The target is a nucleotidyltransferase domain-containing protein from Flavobacterium sp., or possibly one domain of it. Its binding site spans a helix, a neighbouring strand and several loops rich in acidic residues.

Target sequence: MYTIKKLHTHIQNFLSELEVNNFVISRVVLFGSYAKGGVHENSDIDLAIWLKNYTDQQQDFLSKISAKFYPINAKFYDANETEEEDPFVGIIEQTGKELPIENIKKTTLWT

The starting design is a 74-residue minibinder that meets this site with two helices.

Starting sequence: NRRRQIRRLRRRLRKARFDYNQYSYQRELVLEKMREEGATGALLAILERIERKMRNLREKIERTERELAALMNQ

Modelled complex:
């Protein structure tokens, strides 16, 4: 179970790793138990991430990066396309908390 | 309609396979850490959790594949 400070630091480290690997992050939403409450010791950190330079060919690479940041469970979306028939995106937007992108850049200044 | 349902199942399958892959890479990293530090209680608990998630995802993938095959054969 992550405290608020550890949660933010761990998320910031993950997002910085994506940027180091040349992914351009457009939007990040924290959802699931850390956004809604009901966090327990084994809870995932659920993140939805929109990338400006998303391609399907990079899915395996994104999985490898994400795996380094247990217990983050990341979902990636193309910022240039609407996922109109994916009802899960609607649920994420209704129940999630959007994280400010500027905080990602502050994290790179602290490391 | 049938075409919309096929698209929904294919999307569900793609996302479940991505999640499975993510946990599979996590499993490899946990096993590597166990070789370096030993099979501590904490690492064994993490491994058990990951393997449970992978089993649940495999069942979801197989179920989705069967549903998709059934629709495509009609």
């Amino acid at each position: 179970m992550y405290t608020i400070k550890k949660l933010h630091t761990h998320i910031q480290n993950f997002l910085s790793e994506l940027e180091v690997n040349n992914f351009v992050i457009s939007r990040v939403v924290l959802f699931g138990s850390y956004a809604k409450g009901g966090v327990h010791e084994n809870s995932d950190i659920d993140l939805a991430i929109w990338l400006k330079n998303y391609t399907d060919q990079q899915q395996d690479f994104l999985s490898k990066i994400s795996a380094k940041f247990y217990p983050i469970n990341a979902k990636f979306y193309d910022a240039n396309e609407t996922e109109e028939e994916d009802p899960f995106v609607g649920i994420i937007e209704q129940t999630g908390k959007e994280l400010p992108i500027e905080n990602i850049k502050k994290t790179t200044l602290w490391t | 309609n049938r075409r919309r349902q096929i698209r929904r199942l294919r999307r569900r399958l793609r996302k479940a396979r991505f999640d499975y892959n993510q946990y599979s890479y996590q499993r490899e990293l946990v096993l590597e850490k166990m070789r370096e530090e030993g099979a501590t209680g904490a690492l064994l608990a993490i491994l058990e959790r990951i393997e449970r998630k992978m089993r649940n995802l495999r069942e979801k993938i197989e179920r989705t594949e069967r549903e998709l095959a059934a629709l495509m054969n009609q």

Every structure and outcome here is computed, not measured in an assay. Each mutant is built on the working design, the best so far, and compared with it. Mutations are always in the binder, and positions lie in its first helix unless noted.

## Mutant 1

Problem: Aspartate goes in place of Arg14, which grazes target Gln59, and arginine in place of Phe18, which rests on target Gln59, Leu62, Ser63 and Phe76. Would you keep this mutant or drop it?

Solution: Drop it; predicted binding suffers. Asp14 finds no lasting partner, Arg18 retains only Gln59, and binder Gln22 rearranges its hydrogen bonds. A charged side chain probably suits the hydrophobic Leu62 and Phe76 poorly, though Asp14 may share the blame.

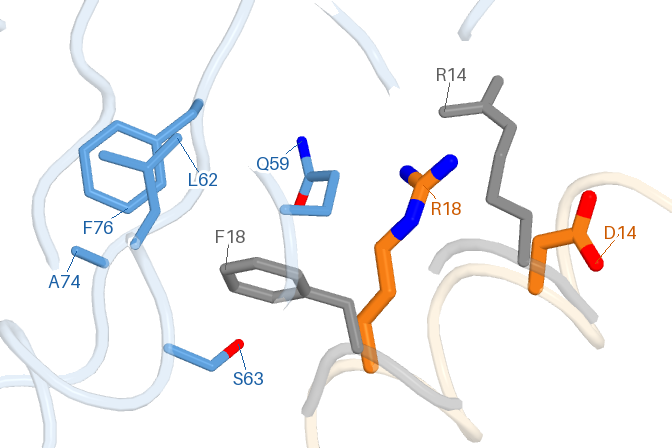
Arginine in place of Phe18 and aspartate in place of Arg14 near Gln59, Leu62 and Phe76, with old side chains gray, new ones orange and target residues blue. Only one of the repeated predictions is pictured each time, with dashes for its possible hydrogen bonds; the text counts only contacts that most of the models share.

## Mutant 2

Problem: For predicted binding, is histidine in place of Arg8, which has no consistent target contact, an upgrade or a downgrade?

Solution: Neither; it is a sideways move. His8 hydrogen-bonds to the backbone of target Glu85 and lies against Pro87, but these peripheral contacts apparently add little.

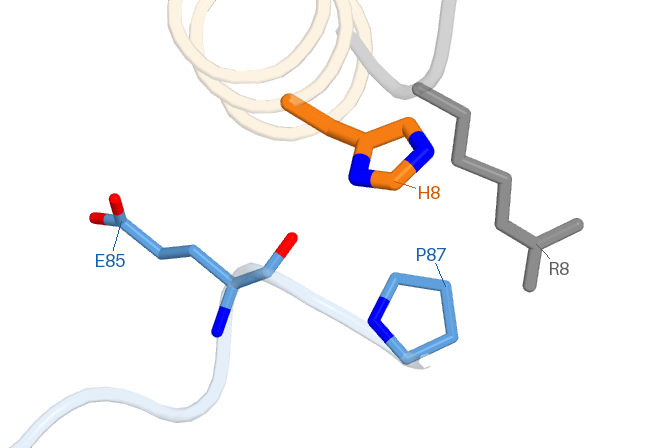
Histidine in place of Arg8, with target Glu85 and Pro87.

## Mutant 3

Problem: Binder Gln22 rests on target Ser66 and hydrogen-bonds to Asn73 and the Ala74 backbone, while binder Gln26 sits against target Ala67. True or false: alanine in place of Gln22 with leucine in place of Gln26 strengthens predicted binding.

Solution: False; predicted binding gets far weaker, and no reliable binding arrangement emerges. Alanine's short reach or the loss of polar groups could be responsible.

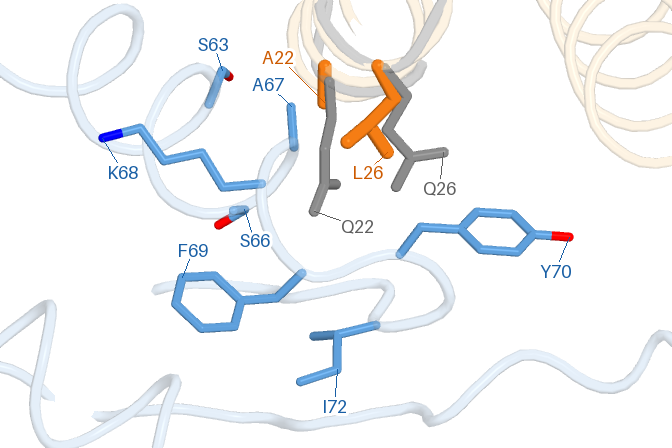
Alanine in place of Gln22 and leucine in place of Gln26, laid onto the earlier pose near target Ser66, Ala67 and Tyr70.

## Mutant 4

Problem: Assume alanine goes in place of Arg11, which forms a salt bridge with target Glu83 and leans on Asp86. Is binding predicted to drop?

Solution: No, it is predicted to stay about level. Ala11 only brushes Asp86, binder Lys15 gains contact with target Phe88, and binder Gln22 loses its bond to Ala74. The salt bridge seems dispensable, perhaps because water competes for exposed charges.

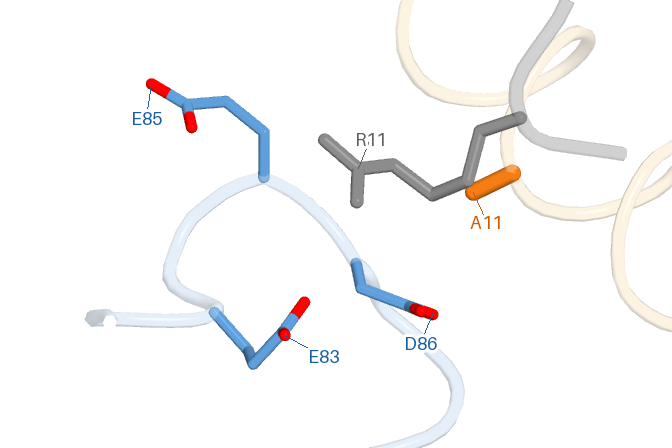
Alanine in place of Arg11, with target Glu83, Glu85 and Asp86.

## Mutant 5

Problem: Binder Asp19 pairs with target Lys75. Binder Tyr25 hydrogen-bonds to target Asp60 and lies across Asp60, Ser63 and Lys64. With glutamate in place of Asp19 and leucine in place of Tyr25, is the mutant or the working design predicted to bind more tightly?

Solution: The working design, by a wide margin; the mutant cannot be placed with confidence. Glutamate preserves the charge while leucine lacks both ring and hydroxyl, so position 25 is the likelier, but unproven, cause.

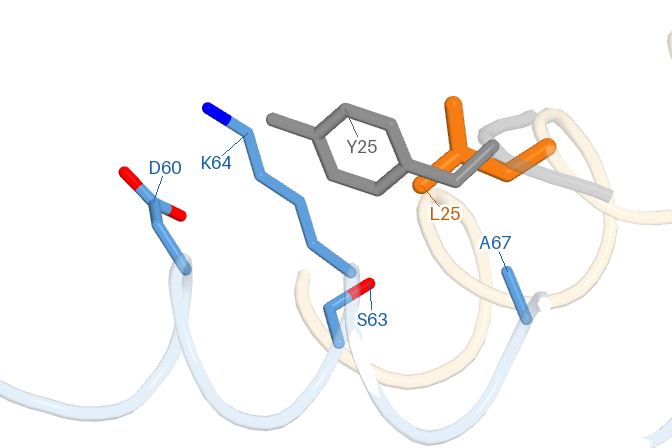
Leucine in place of Tyr25, with target Asp60, Ser63 and Lys64.

## Mutant 6

Problem: Glutamate goes in place of both Arg4, which skims target Glu85, and Tyr25, the partner of target Asp60. How should this mutant's predicted binding rank against the working design's?

Solution: Far below it, with no dependable pose. Both new carboxylates would face acidic residues, so repulsion may compound the loss of the tyrosine.

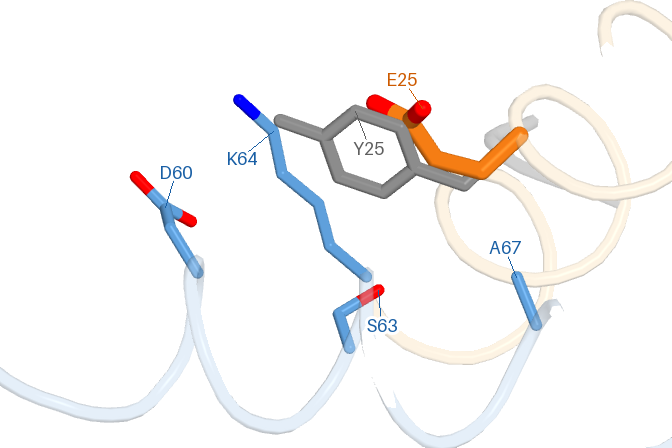
Glutamate in place of Tyr25, with target Asp60, Ser63 and Lys64.

## Mutant 7

Problem: Histidine goes in place of Gln22, which reaches target Ser66, Asn73 and Ala74, and glutamine in place of Leu29, which covers target Ala67 and Lys68. Keep it or drop it?

Solution: Drop it; predicted binding suffers badly and the pose becomes uncertain. A rigid ring may fit poorly at 22, or a polar amide may spoil the packing at 29.

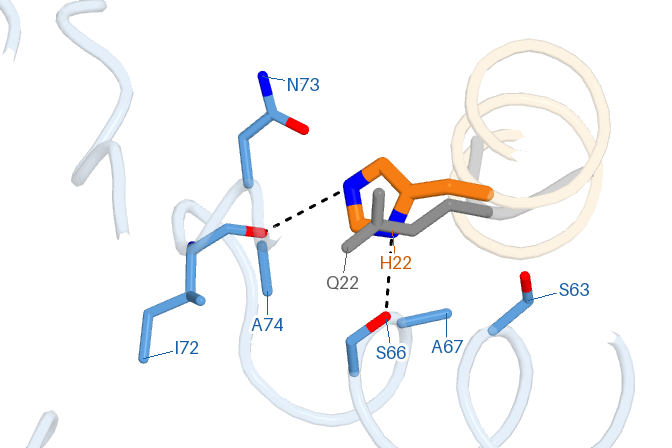
Histidine in place of Gln22, with target Ser66, Asn73 and Ala74.

## Mutant 8

Problem: Binder Asn21 lightly touches target Asp60 and Ser63. Is aspartate in its place a predicted upgrade or downgrade?

Solution: Neither. Asp21 brings a like charge close to Asp60, while binder Gln22 gains a hydrogen bond to Ser66 and packing against Asn73. Any repulsion appears to be small or offset.

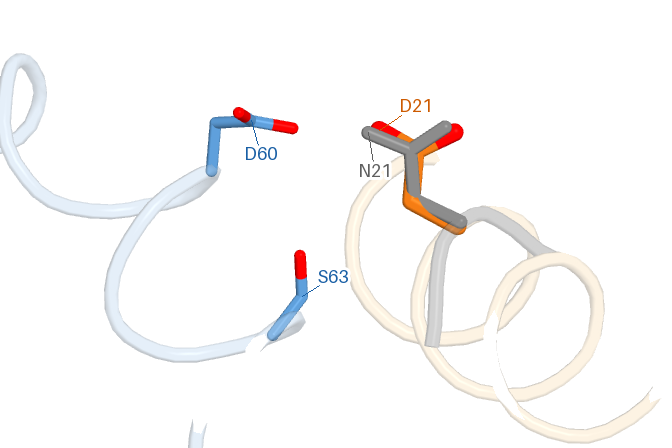
Aspartate in place of Asn21, with target Asp60 and Ser63.

## Mutant 9

Problem: Ile50, in the binder's second helix, has no persistent target contact. True or false: tyrosine in its place strengthens predicted binding.

Solution: False; predicted binding weakens, and the binder's placement is unreliable. Lost contacts cannot explain this, though the larger ring might crowd its surroundings.

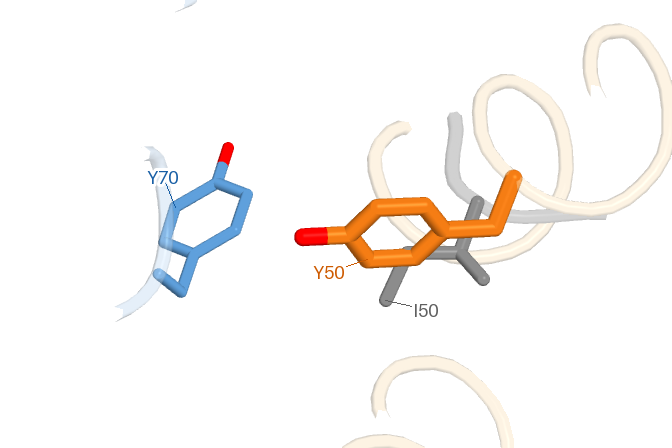
Tyrosine in place of Ile50, with target Tyr70.

## Mutant 10

Problem: Assume aspartate goes in place of Gln26, which rests on target Ala67. Is binding predicted to drop?

Solution: Yes, steeply, and no convincing pose remains. This lone mutation shows that position 26 matters. Aspartate is shorter and charged, probably a poor match for the alanine's methyl group and nearby backbone carbonyls.

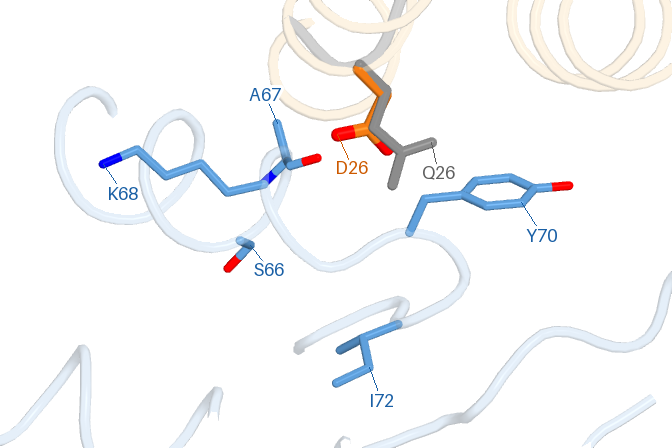
Aspartate in place of Gln26, laid onto the earlier pose near target Ala67 and Tyr70.

## Mutant 11

Problem: Leucine goes in place of Gln22, which touches target Ser66 and bonds to Asn73 and Ala74. Is the mutant or the working design predicted to bind more tightly?

Solution: The working design; the mutant has no trustworthy pose. Leucine's branched, shorter shape may not fit the space that glutamine threads into.

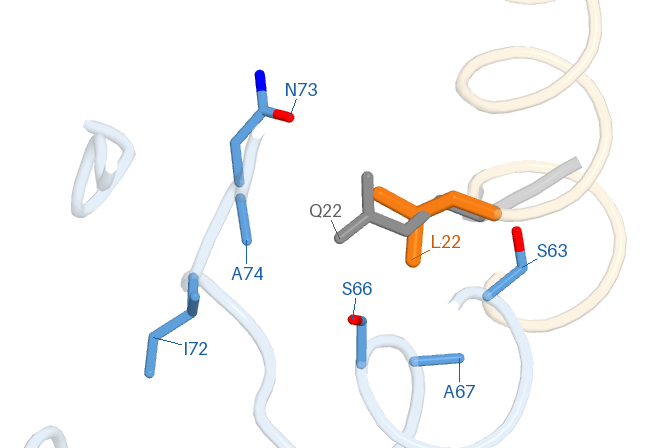
Leucine in place of Gln22, with target Ser66, Asn73 and Ala74.

## Mutant 12

Problem: Phenylalanine goes in place of Arg7, which grazes target Glu85, and valine in place of Leu29, which lies on target Ala67 and Lys68. Where does predicted binding rank against the working design?

Solution: About level. Phe7 still grazes Glu85, and Val29 only brushes Ala67. Binder Gln22 gains contacts with Ser66 and Asn73, and binder Ile50 meets Tyr70, possibly making up for the reduced packing.

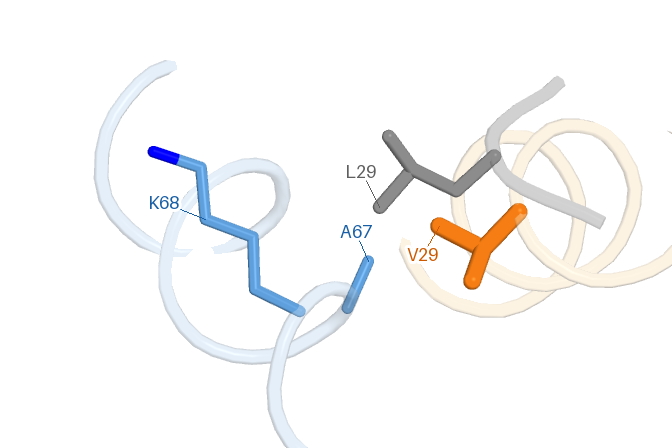
Valine in place of Leu29, with target Ala67 and Lys68.

## Mutant 13

Problem: Glutamate goes in place of Gln22, the partner of target Ser66, Asn73 and Ala74. Leucine goes in place of second-helix Arg49, which bonds to the target's Asn42 backbone and pairs with Asp44. Keep it or drop it?

Solution: Drop it; predicted binding falls sharply, leaving the pose in doubt. Burying a charge at 22 and removing the salt bridge at 49 are both plausible causes.

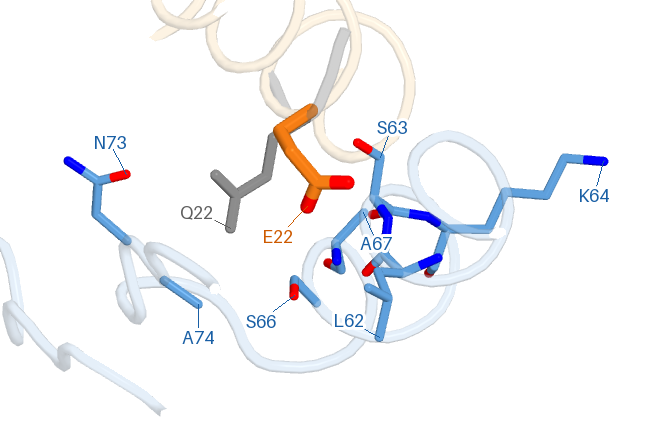
Glutamate in place of Gln22, laid onto the earlier pose near target Ser66, Asn73 and Ala74.

## Mutant 14

Problem: Binder Lys15 leans on target Tyr77 and forms a salt bridge with Asp86. Is histidine in its place a predicted upgrade or downgrade?

Solution: An upgrade, and it becomes the working design. His15 still meets Tyr77 and now hydrogen-bonds to Asp86, while binder Asn21 settles against Ser63. A compact polar ring probably serves the aromatic and the acid together better than flexible lysine does.

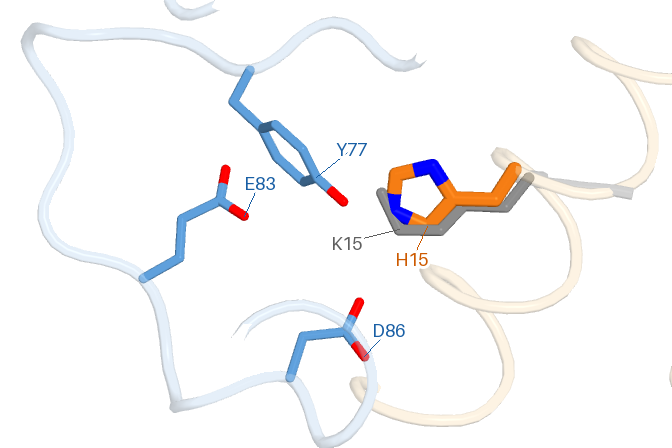
Histidine in place of Lys15, with target Tyr77, Glu83 and Asp86.

## Mutant 15

Problem: Binder Gln22 now rests on target Ser66 and hydrogen-bonds to Asn73. True or false: serine in its place strengthens predicted binding.

Solution: False; predicted binding gets weaker. Ser22 touches only Ser63, which also gains a hydrogen bond with the binder's Phe18 backbone. Serine seems too short to fill this space.

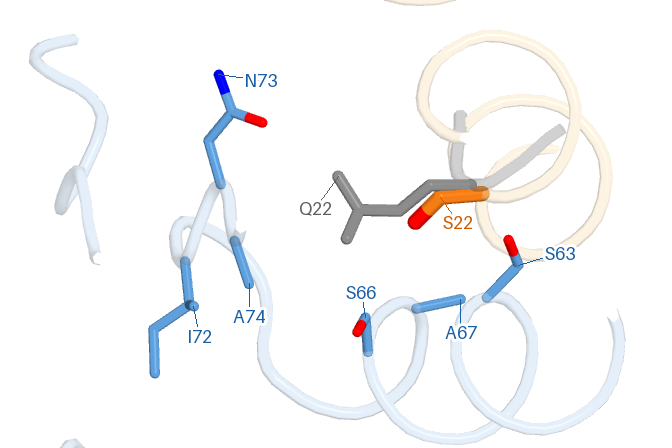
Serine in place of Gln22, with target Ser63, Ser66 and Asn73.

## Mutant 16

Problem: Assume phenylalanine goes in place of Tyr25, which bonds to target Asp60 and covers Ser63 and Lys64, and methionine in place of Gln26, now against target Ala67 and Tyr70. Is binding predicted to drop?

Solution: Yes, greatly. Phe25 keeps Ser63 and Lys64 but loses Asp60, whereas Met26 retains both neighbours. That points to the missing tyrosine hydroxyl, although losing the glutamine amide may also matter.

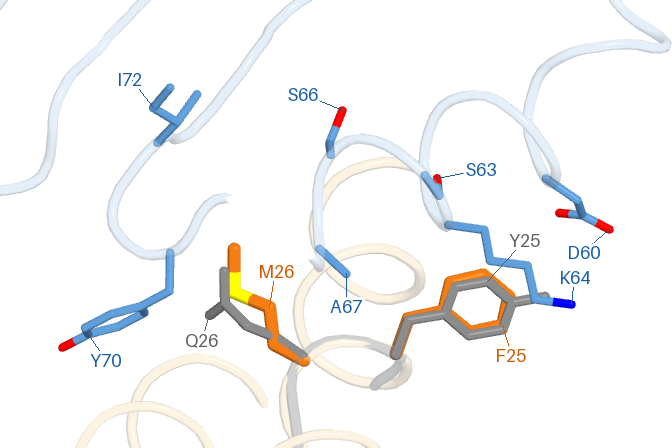
Phenylalanine in place of Tyr25 and methionine in place of Gln26, with target Asp60, Lys64, Ala67 and Tyr70.

## Mutant 17

Problem: Lysine goes in place of Arg14, now paired with target Glu83, and leucine in place of second-helix Ile46, which rests on target Tyr70. Is the mutant or the working design predicted to bind more tightly?

Solution: The mutant, by a wide margin, so both mutations carry forward. Lys14 forms a salt bridge with Asp56 and hydrogen-bonds to Tyr54 and Gln59, while Leu46 stays on Tyr70. Binder Arg7 and Arg8 engage Glu85, and His15 reaches Lys75. Lysine's compact charged tip appears to suit its new polar niche, but leucine's share is unknown.

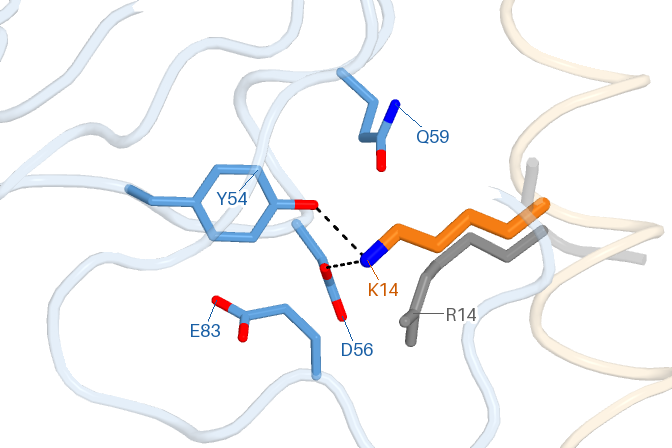
Lysine in place of Arg14, with target Tyr54, Asp56, Gln59 and Glu83.

## Mutant 18

Problem: Alanine goes in place of Asn21, which skims target Asp60 and Ser63. Methionine goes in place of Gln22, now lying on target Ser63, Ser66 and Ala67 and bonded to the Ile72 backbone. How does predicted binding rank against the working design?

Solution: Above it, and both mutations are kept. Ala21 remains marginal, and Met22 preserves the packing without the hydrogen bond; binder Arg8 loses its salt bridge to Glu85. Methionine may supply glutamine's unbranched reach without burying an amide, and alanine may steady the helix. Neither is tested alone.

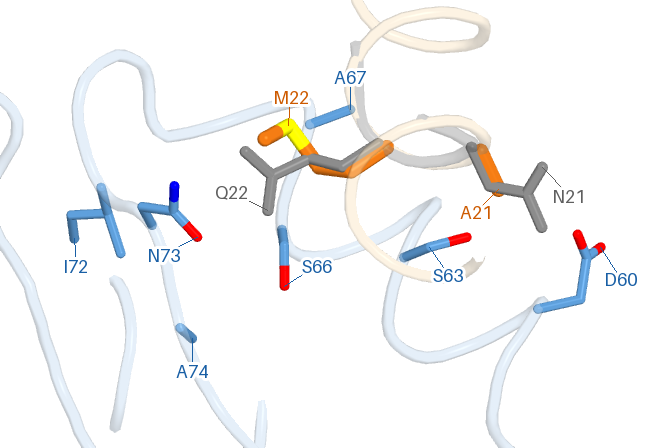
Methionine in place of Gln22 and alanine in place of Asn21, with target Asp60, Ser63, Ser66 and Ala67.

## The overall best design

Mutant 18 is the best, carrying Lys14, His15, Ala21, Met22 and Leu46. It is predicted to bind far better than the starting design, with a confidently modelled interface.

Final sequence: NRRRQIRRLRRRLKHARFDYAMYSYQRELVLEKMREEGATGALLALLERIERKMRNLREKIERTERELAALMNQ

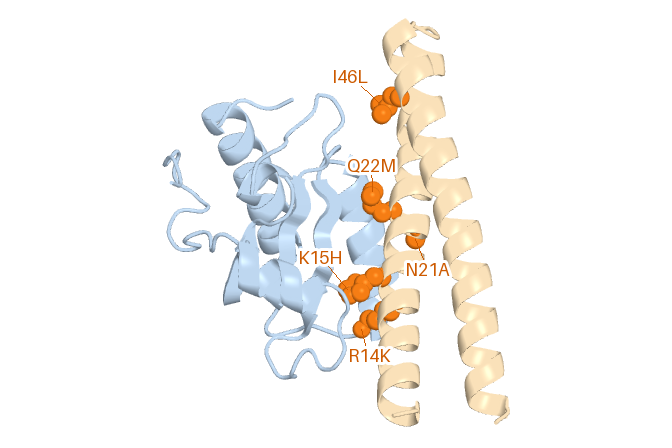
The final complex, with the target pale blue, the binder pale orange and side chains that differ from the start as orange spheres.

## What this target wants

Along the target's helix, the predictions favor binder Phe18 against Leu62 and Phe76, Tyr25 with its hydroxyl on Asp60, and Gln26 at Ala67 and Tyr70. Position 22 appears to need a long, unbranched, uncharged side chain, such as methionine or glutamine.

Nearby, they favor lysine at 14 for target Tyr54, Asp56 and Gln59, and histidine at 15 for Tyr77 and Asp86. The best design also keeps binder Asp19 on target Lys75, Arg49 and Lys53 on Asp44, and Leu46 on Tyr70, though none is tested alone. Binder positions 7, 8, 11 and 21 look tolerant, and 29 accepts valine.

The predictions argue against serine or leucine at 22, aspartate at 26 and tyrosine at 50. On the less certain evidence of paired mutations, they also disfavor putting a charge at 18 or replacing Tyr25.